Antibody substitutions at a strand-and-loop surface of pullulanase

The surface covered by this antibody Fv lay across several strands and adjoining loops of a pullulanase from Bacillales. It combined exposed leucine and phenylalanine side chains, accessible backbone groups and many acidic residues. All structures and outcomes described here were computed predictions, and none was measured.

Target sequence: MEITGHSVEYLEDPFGLLKGERFEFLLDISVDEEDELYSELGTGLRIILSVEDGQQKIVQYNFFEKESGKVLDFELEEDEEEMVLQYCKNNADA

Starting design: VH: QVQLQQSGPRLVRPSQTLSLTCAISGDSISSSGFAGSWIRQSPSRGLEWLGRTYYRSSWRNDYAVSVKSRITVNPDTSRNQFTLQLNSVTPEDTALYYCARDPPFAILGLVVYWGQGTLVTVSS VL: QSALTQPASVSGSPGQSITISCTGTSSNIGRYNSVSWYQQHPDKAPKVLLYDASDRASGVSSRFSGSKSGNTASLTISGLQAEDQADYHCSSVTGSNLAVFGGGTKLTVL

Here is the predicted structure of the unmutated complex.
């Protein structure tokens, strides 16, 4: 699994409903054609990153098919999760 | 203080459409990332999340699989409210219906503020 | 059938601690910290207690705490008080970002 691009959006909470700050990442994902995640329409990974007191964590994620928006019910493996978290940390200032 | 005030009929006949309205105060449906949900509660099913409407570049919806074919949730920005329509109701749709305010952009599957609840009976 | 499993009832005496479990799957509770807990007194709307498994909502006593491990989340109430007698509901998200609830737990304070 490889991240080939992203978009990021700061999720405003003007009424302070939740602690900390949150960012939504939409990651472009490349996988082998044999992978269950493979789609000719493109595979994405949506990440909600929470930032509180300088600590970042993934609080929610889902894979999706980019062209259709269809949610894919798969999990990140431990090494994939660490790689994704680090990628999001390096790109949270957008 | 965010408050949600519900309105709508309490008795609906089988096969008809159940329609409820949730008026918002202390918040704006035009707020960045606004999201609002409908939830119902019955003795046999407990709490059951039905669906939401939320703004992300355009108005979008997510619906529970169990009601997806019959449900519509719509914003009404001019009246600062959002609505539930549930088509083709049966007695199994009898429940206490709540509207709720989700976190911005409908994240976490959380609801923060709840309306007062409306008991809707579906009966001949 | 509820997507999340909670015990139907629990009980405790004033001053004790009790724990309510909420068990799901790797595709909801096991995924991340997107677990919430609600307290509901009779004839009242539910009120959020915790979100993100362990974060307390504004104004919620530190007697309420939460954790999760694997596919199970837990709500712990320490220093149990009579007003804690209520129904408690857990919720999470599915992989499709749809909210799901547990069946609810009735807490009786004896």
């Amino acid at each position: 699994m490889e991240i080939t691009g992203h978009s990021v959006e700061y999720l405003e909470d003007p009424f302070g409903l939740l602690k900390g700050e949150r960012f939504e990442f939409l990651l472009d994902i490349s996988v082998d054609e044999e992978d269950e995640l493979y789609s000719e329409l493109g595979t994405g990974l949506r990440i909600i990153l929470s930032v509180e007191d300088g600590q970042q964590k993934i609080v929610q994620y889902n894979f999706f098919e980019k062209e259709s928006g269809k949610v894919l019910d798969f999990e990140l493996e431990e090494d994939e999760e660490e790689m994704v978290l680090q990628y999001c940390k390096n790109n949270a200032d957008a | 203080q965010v408050q949600l005030q519900q309105s709508g009929p309490r008795l609906v006949r089988p096969s008809q459409t159940l329609s409820l309205t949730c008026a918002i105060s202390g918040d704006s449906i035009s707020s960045s990332g606004f999201a609002g949900s409908w939830i119902r509660q019955s003795p046999s099913r407990g709490l059951e999340w039905l669906g939401r409407t939320y703004y992300r570049s355009s108005w979008r919806n997510d619906y529970a699989v169990s009601v997806k074919s019959r449900i519509t949730v719509n914003p009404d920005t001019s009246r600062n409210q959002f609505t539930l329509q549930l088509n083709s109701v049966t007695p199994e749709d009898t429940a206490l219906y709540y509207c709720a305010r989700d976190p911005p952009f409908a994240i976490l599957g959380l609801v923060v503020y709840w309306g007062q609840g409306t008991l809707v009976t579906v009966s001949s | 059938q509820s997507a999340l499993t909670q015990p139907a009832s629990v009980s405790g005496s004033p001053g004790q601690s009790i724990t309510i479990s909420c068990t799901g799957t790797s595709s909801n509770i096991g995924r991340y910290n997107s677990v919430s807990w609600y307290q509901q007194h009779p004839d009242k709307a539910p009120k959020v207690l915790l979100y993100d498994a362990s974060d307390r909502a504004s104004g919620v006593s530190s007697r309420f705490s939460g954790s999760k491990s694997g596919n199970t989340a837990s709500l712990t109430i320490s220093g149990l008080q009579a007003e804690d007698q209520a129904d408690y509901h857990c919720s999470s998200v599915t992989g499709s970002n749809l909210a799901v609830f547990g069946g609810g737990t009735k807490l009786t304070v004896l």

The prefixes H: and L: mark the antibody's heavy and light chains, and residues without a prefix belong to the target. Numbering runs sequentially along each chain. Each trial was built on the best design so far and compared with it, and substitutions were carried forward only where stated.

1. H:R56N with H:F105Y scored level with the starting design. Asparagine gave up the arginine's salt bridges to E9 and E24, while tyrosine in CDR-H3 rested against L11 as phenylalanine had. The bridges from CDR-H2 therefore seemed dispensable, unless the tyrosine compensated for them.

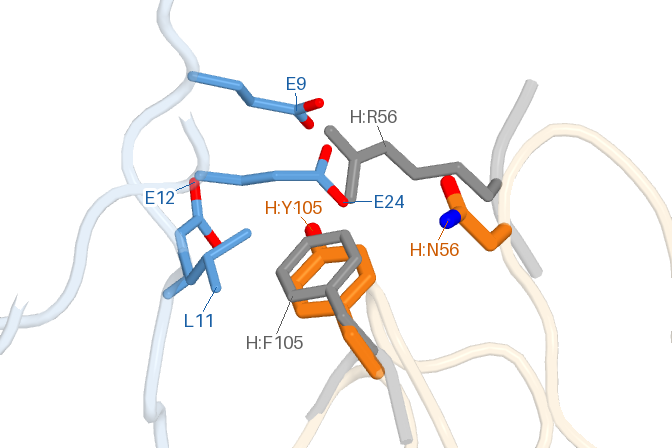
H:F105Y and H:R56N, with old side chains in gray, new ones in orange, and target residues E9, L11, E12 and E24 in blue. Dashes in these pictures mark polar contacts in a single prediction; the text counts only contacts that most of the models share.

2. H:S32R with H:F105L was predicted to be harmless but brought no gain. The new CDR-H1 arginine paired with E9 as H:R56 lost its own bridge there, suggesting a simple exchange of partners. Leucine preserved the nonpolar contact with L11.

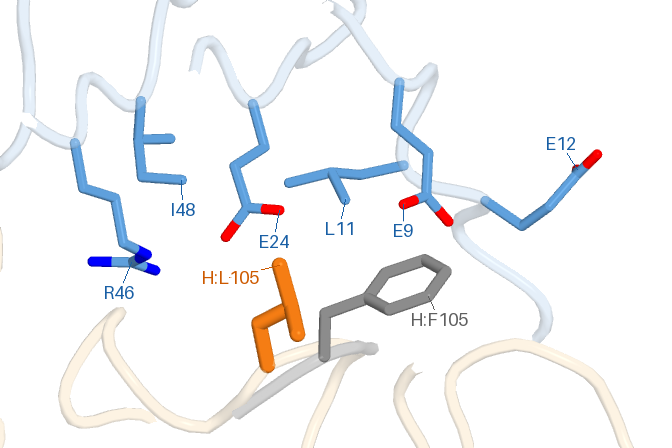
H:F105L near L11, E24, R46 and I48.

3. With H:D27F and H:L108I, the modelled interface improved, and both were carried forward. The pose shifted: H:F27 left F15, and position H:108 exchanged packing against V59 for a backbone hydrogen bond to Q60. Isoleucine branches close to the backbone and may have favored a different seating of CDR-H3, although neither substitution was tested alone.

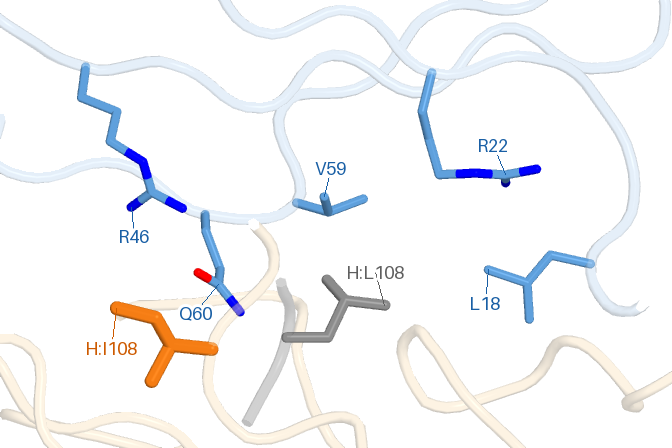
H:L108I near R22, R46, V59 and Q60.

4. L:G95S produced a predicted loss. Serine in CDR-L3 formed a hydrogen bond to D73, which glycine had only grazed, but the bonds from the H:A106 backbone to R46 and from L:S34 to Q60 disappeared. Accommodating even this small side chain may have cost more elsewhere than its new bond returned.

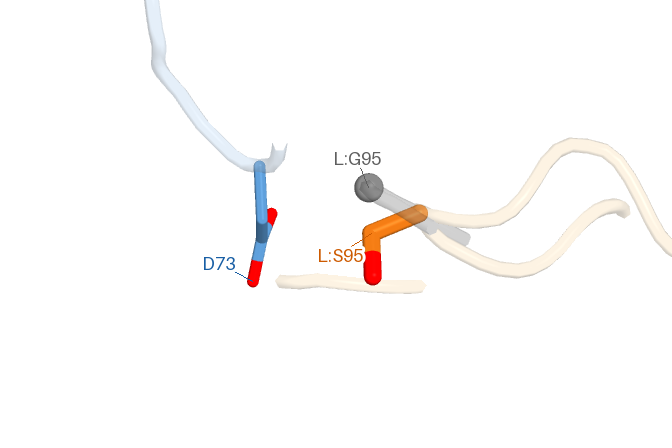
L:G95S beside D73.

5. L:R31M with L:V93L scored far below the best design so far. The CDR-L1 arginine had lain against Y61 and E75 and formed a salt bridge with D73, while the valine had touched Q60. The variant could not be placed reliably, so its contacts were unknown. Lost charge pairing and crowding near Q60 were both plausible causes.

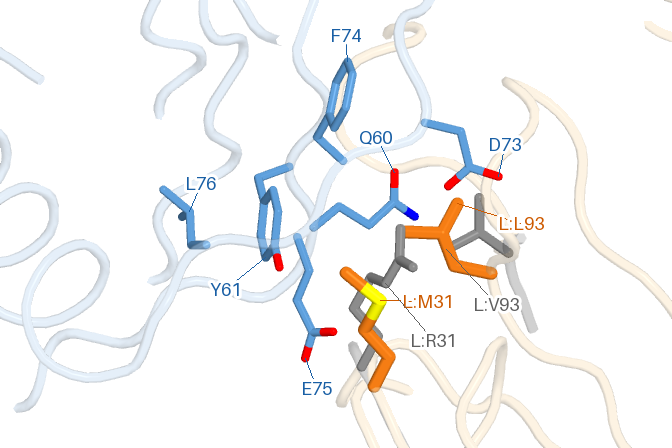
L:R31M and L:V93L laid onto the earlier design's pose, near Q60, Y61, D73 and E75.

6. H:A106R gave a predicted gain and was kept. Alanine had sat against E24 and I48. Arginine retained the backbone hydrogen bond to R46 and reached both E9 and E24 with salt bridges. Its long, positively charged side chain appeared to suit these acidic strand residues better than a methyl group did.

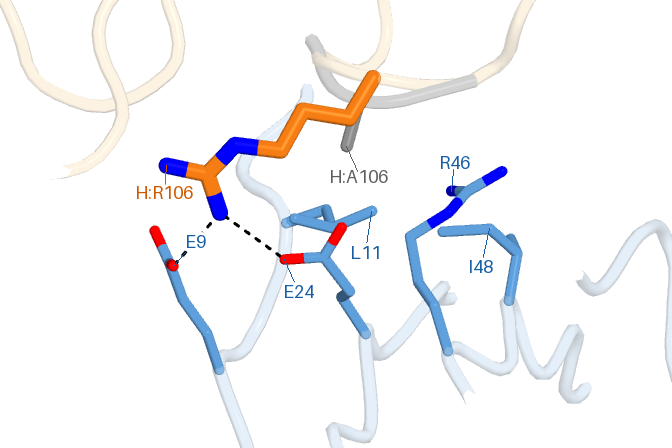
H:A106R among E9, E24, R46 and I48.

7. H:R106N with L:N33D left the predicted standing about the same. Asparagine replaced the salt bridges with a hydrogen bond to E24, suggesting that a neutral donor could also serve at H:106. In CDR-L1, aspartate lost the bond to the I58 backbone and the packing against V59, but kept the main-chain pairing with V59.

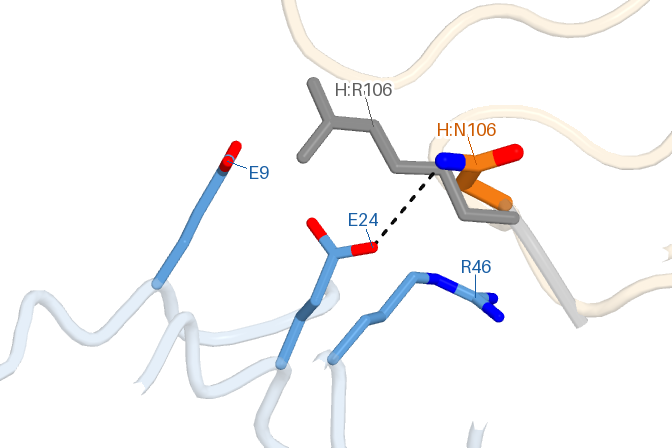
H:R106N beside E9, E24 and R46.

8. H:F27D with H:P104D was predicted to be helpful, and both were retained. The restored H:D27 only brushed F15, while H:D104 settled against L11, which proline had scarcely reached. H:P103 gained contact with L18 and H:I107 with L11; H:R56 gained a bridge to E9, and H:R106 lost its bridge to E24. Removing proline's ring may have let CDR-H3 fit more closely, but the result belonged to the pair.

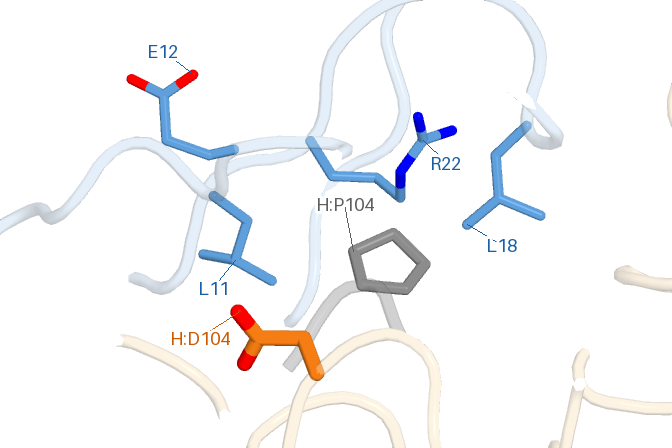
H:P104D near L11, E12, L18 and R22.

9. With L:S26V and L:Y51F, the modelled interface deteriorated. Position L:26 stayed at the fringe of E75. At framework position L:51, phenylalanine lay against L18 and R22 but lacked the hydroxyl that had bonded to the K19 backbone. That missing bond was the likelier cause, though the valine could not be excluded.

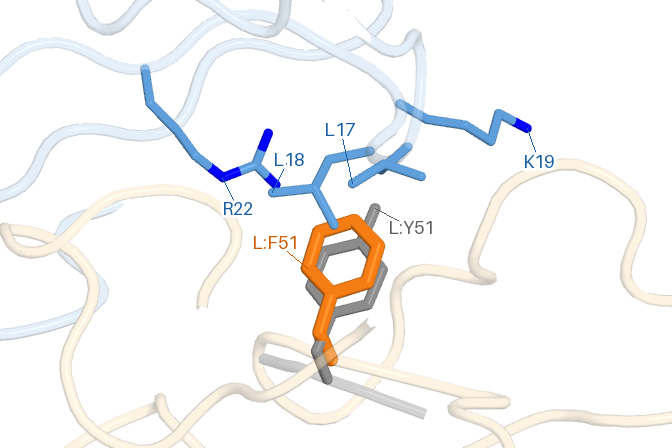
L:Y51F beside L17, L18, K19 and R22.

10. L:R31Y with L:N97V brought a large predicted loss. Tyrosine still covered Y61 and E75 but could not replace arginine's salt bridges to D73 and E75. Valine in CDR-L3 lost the hydrogen bond and packing with N62, and other light-chain bonds to V59 and K57 also vanished. Nonpolar bulk appeared to be a poor replacement for polar pairing here.

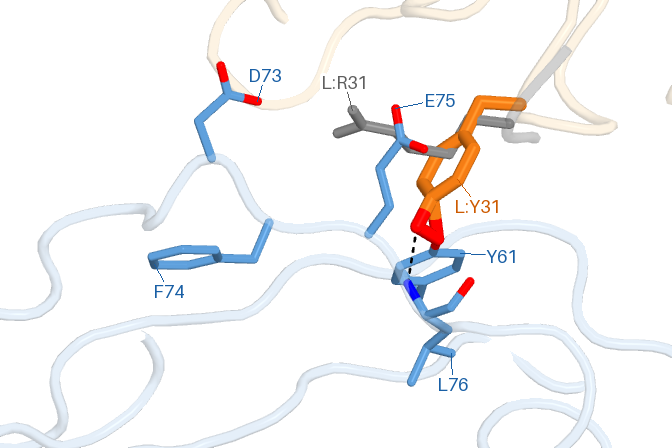
L:R31Y near Y61, D73, F74 and E75.

11. L:S26R with L:S58Y yielded neither a predicted gain nor a loss. Both serines had been marginal to the interface, whereas arginine formed a salt bridge with E75 and tyrosine spread along the loop from G16 to K19. The contacts did not explain why these additions brought no benefit.

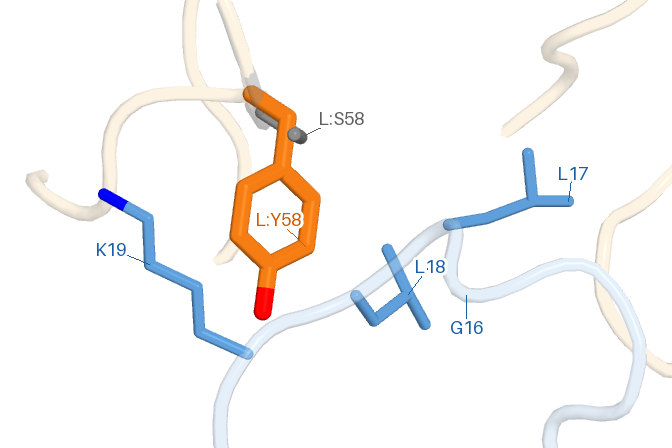
L:S58Y beside G16, L17, L18 and K19.

12. H:P103L with L:A53V scored above the best design so far, and both were carried forward. Proline had touched only L18, whereas leucine reached F15, L17 and L18. Position L:53 made no lasting target contact before or after, although neighboring L:D52 gained a bridge to R22. Fuller burial of the hydrophobic loop was a reasonable explanation, with an indirect contribution from valine possible.

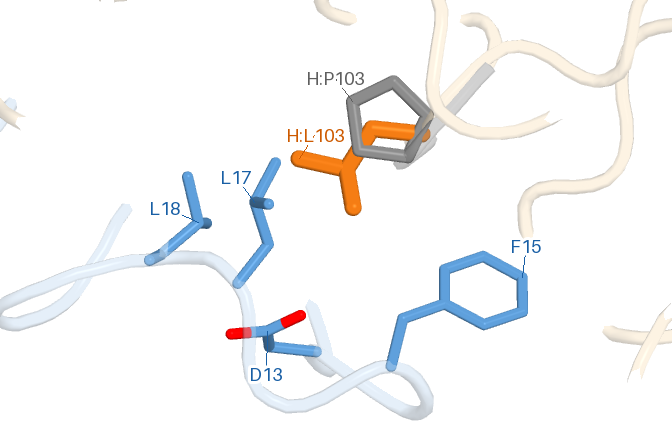
H:P103L near D13, F15, L17 and L18.

13. L:R31K with L:Y51I was predicted to be harmful. Lysine preserved arginine's packing and its bridge to D73, adding a hydrogen bond to the F74 backbone. Isoleucine still touched L18 but lost the bond to the K19 backbone. As in trial 9, this pointed toward the tyrosine hydroxyl without isolating its effect.

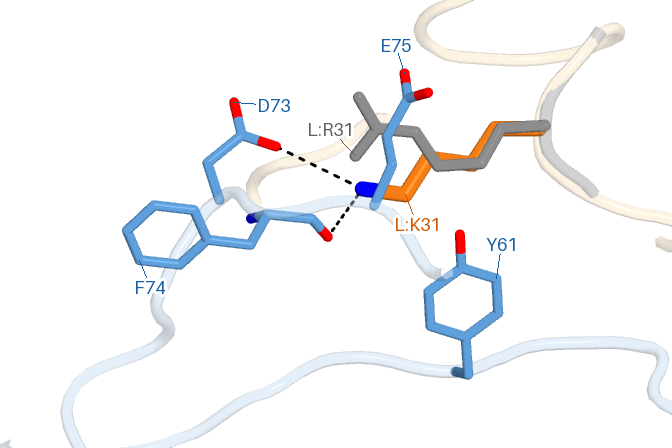
L:R31K beside Y61, D73, F74 and E75.

14. H:I108L with L:N97D led to a predicted loss. Leucine kept the backbone bond to Q60 but no longer packed against it. Aspartate formed a salt bridge with R46 in place of asparagine's contacts with N62 and V71. The new charge pair apparently failed to offset what the two substitutions had removed.

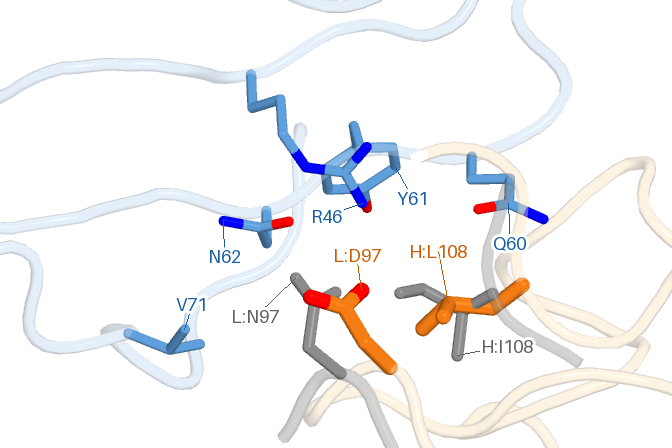
L:N97D and H:I108L near R46, Q60, N62 and V71.

15. L:N33S was predicted to be neutral. Like aspartate in trial 7, serine lost the bond to I58 and the packing against V59 while preserving the main-chain bond to V59. The backbone at this position seemed to matter more than the choice among these small polar side chains.

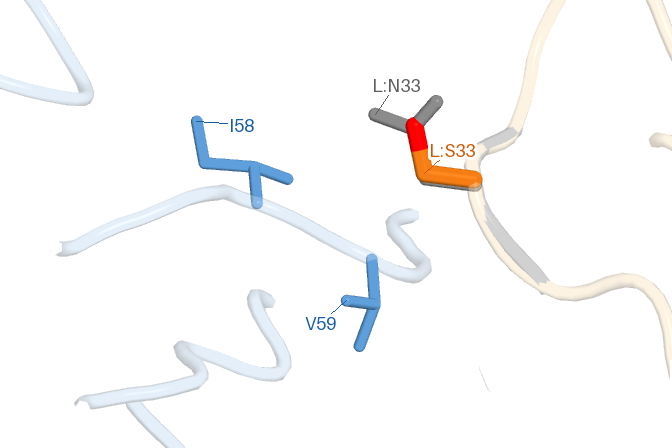
L:N33S beside I58 and V59.

16. With H:R106I and L:V93Y, the modelled interface deteriorated. Isoleucine kept the contacts with L11, E24 and R46 but lost the bridge to E9. Tyrosine added hydrogen bonds to R46, N62 and the Y61 backbone, while L:N97 lost its bond to N62. A nonpolar group beside the glutamates, or a bulky ring competing for N62, could have accounted for the result.

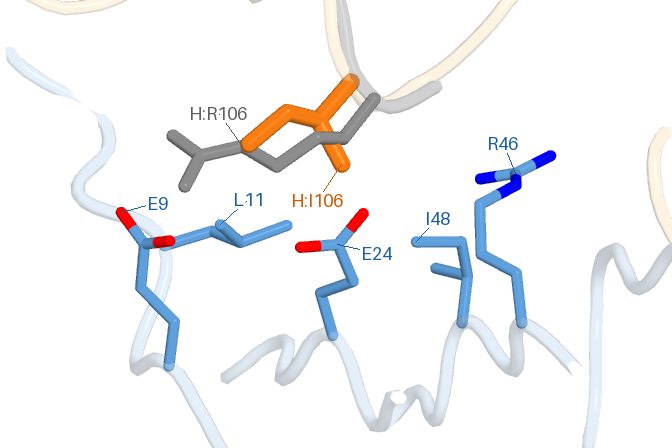
H:R106I among E9, L11, E24 and R46.

The best design overall came from trial 12 and scored far above the start, with a confidently predicted interface. It differed from the start by H:P103L, H:P104D, H:A106R, H:L108I and L:A53V.

Final design: VH: QVQLQQSGPRLVRPSQTLSLTCAISGDSISSSGFAGSWIRQSPSRGLEWLGRTYYRSSWRNDYAVSVKSRITVNPDTSRNQFTLQLNSVTPEDTALYYCARDLDFRIIGLVVYWGQGTLVTVSS VL: QSALTQPASVSGSPGQSITISCTGTSSNIGRYNSVSWYQQHPDKAPKVLLYDVSDRASGVSSRFSGSKSGNTASLTISGLQAEDQADYHCSSVTGSNLAVFGGGTKLTVL

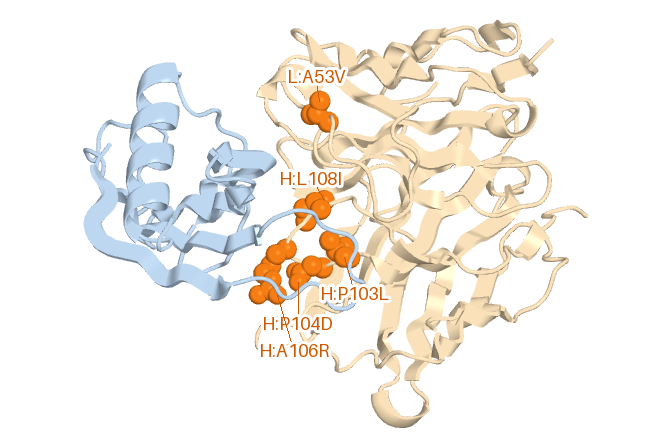
The whole final complex, with the target in pale blue, the binder in pale orange, and side chains that differ from the start as orange spheres.

The predictions favored a CDR-H3 that matched both the hydrophobic and the acidic parts of the target. That meant leucine at H:103 against F15, L17 and L18, aspartate rather than proline at H:104 beside L11, and isoleucine at H:108 against Q60. Beside E9 and E24, H:106 was best served by a hydrogen-bond donor, either arginine or apparently asparagine. Only the arginine's benefit was isolated; the other preferences were inferred from paired substitutions.

On the light chain, the predictions favored a positive charge at L:31 near D73 and E75, tyrosine at L:51 for the K19 backbone, asparagine at L:97 for N62, and a small polar residue at L:33 with its backbone paired to V59. They disfavored replacing glycine with serine at L:95, as well as variants that enlarged L:V93, removed the L:Y51 hydroxyl or replaced L:N97. Both of the largest predicted losses included removal of the charge at L:31. Extra contacts at the rim, from L:26 and L:58, offered no predicted advantage.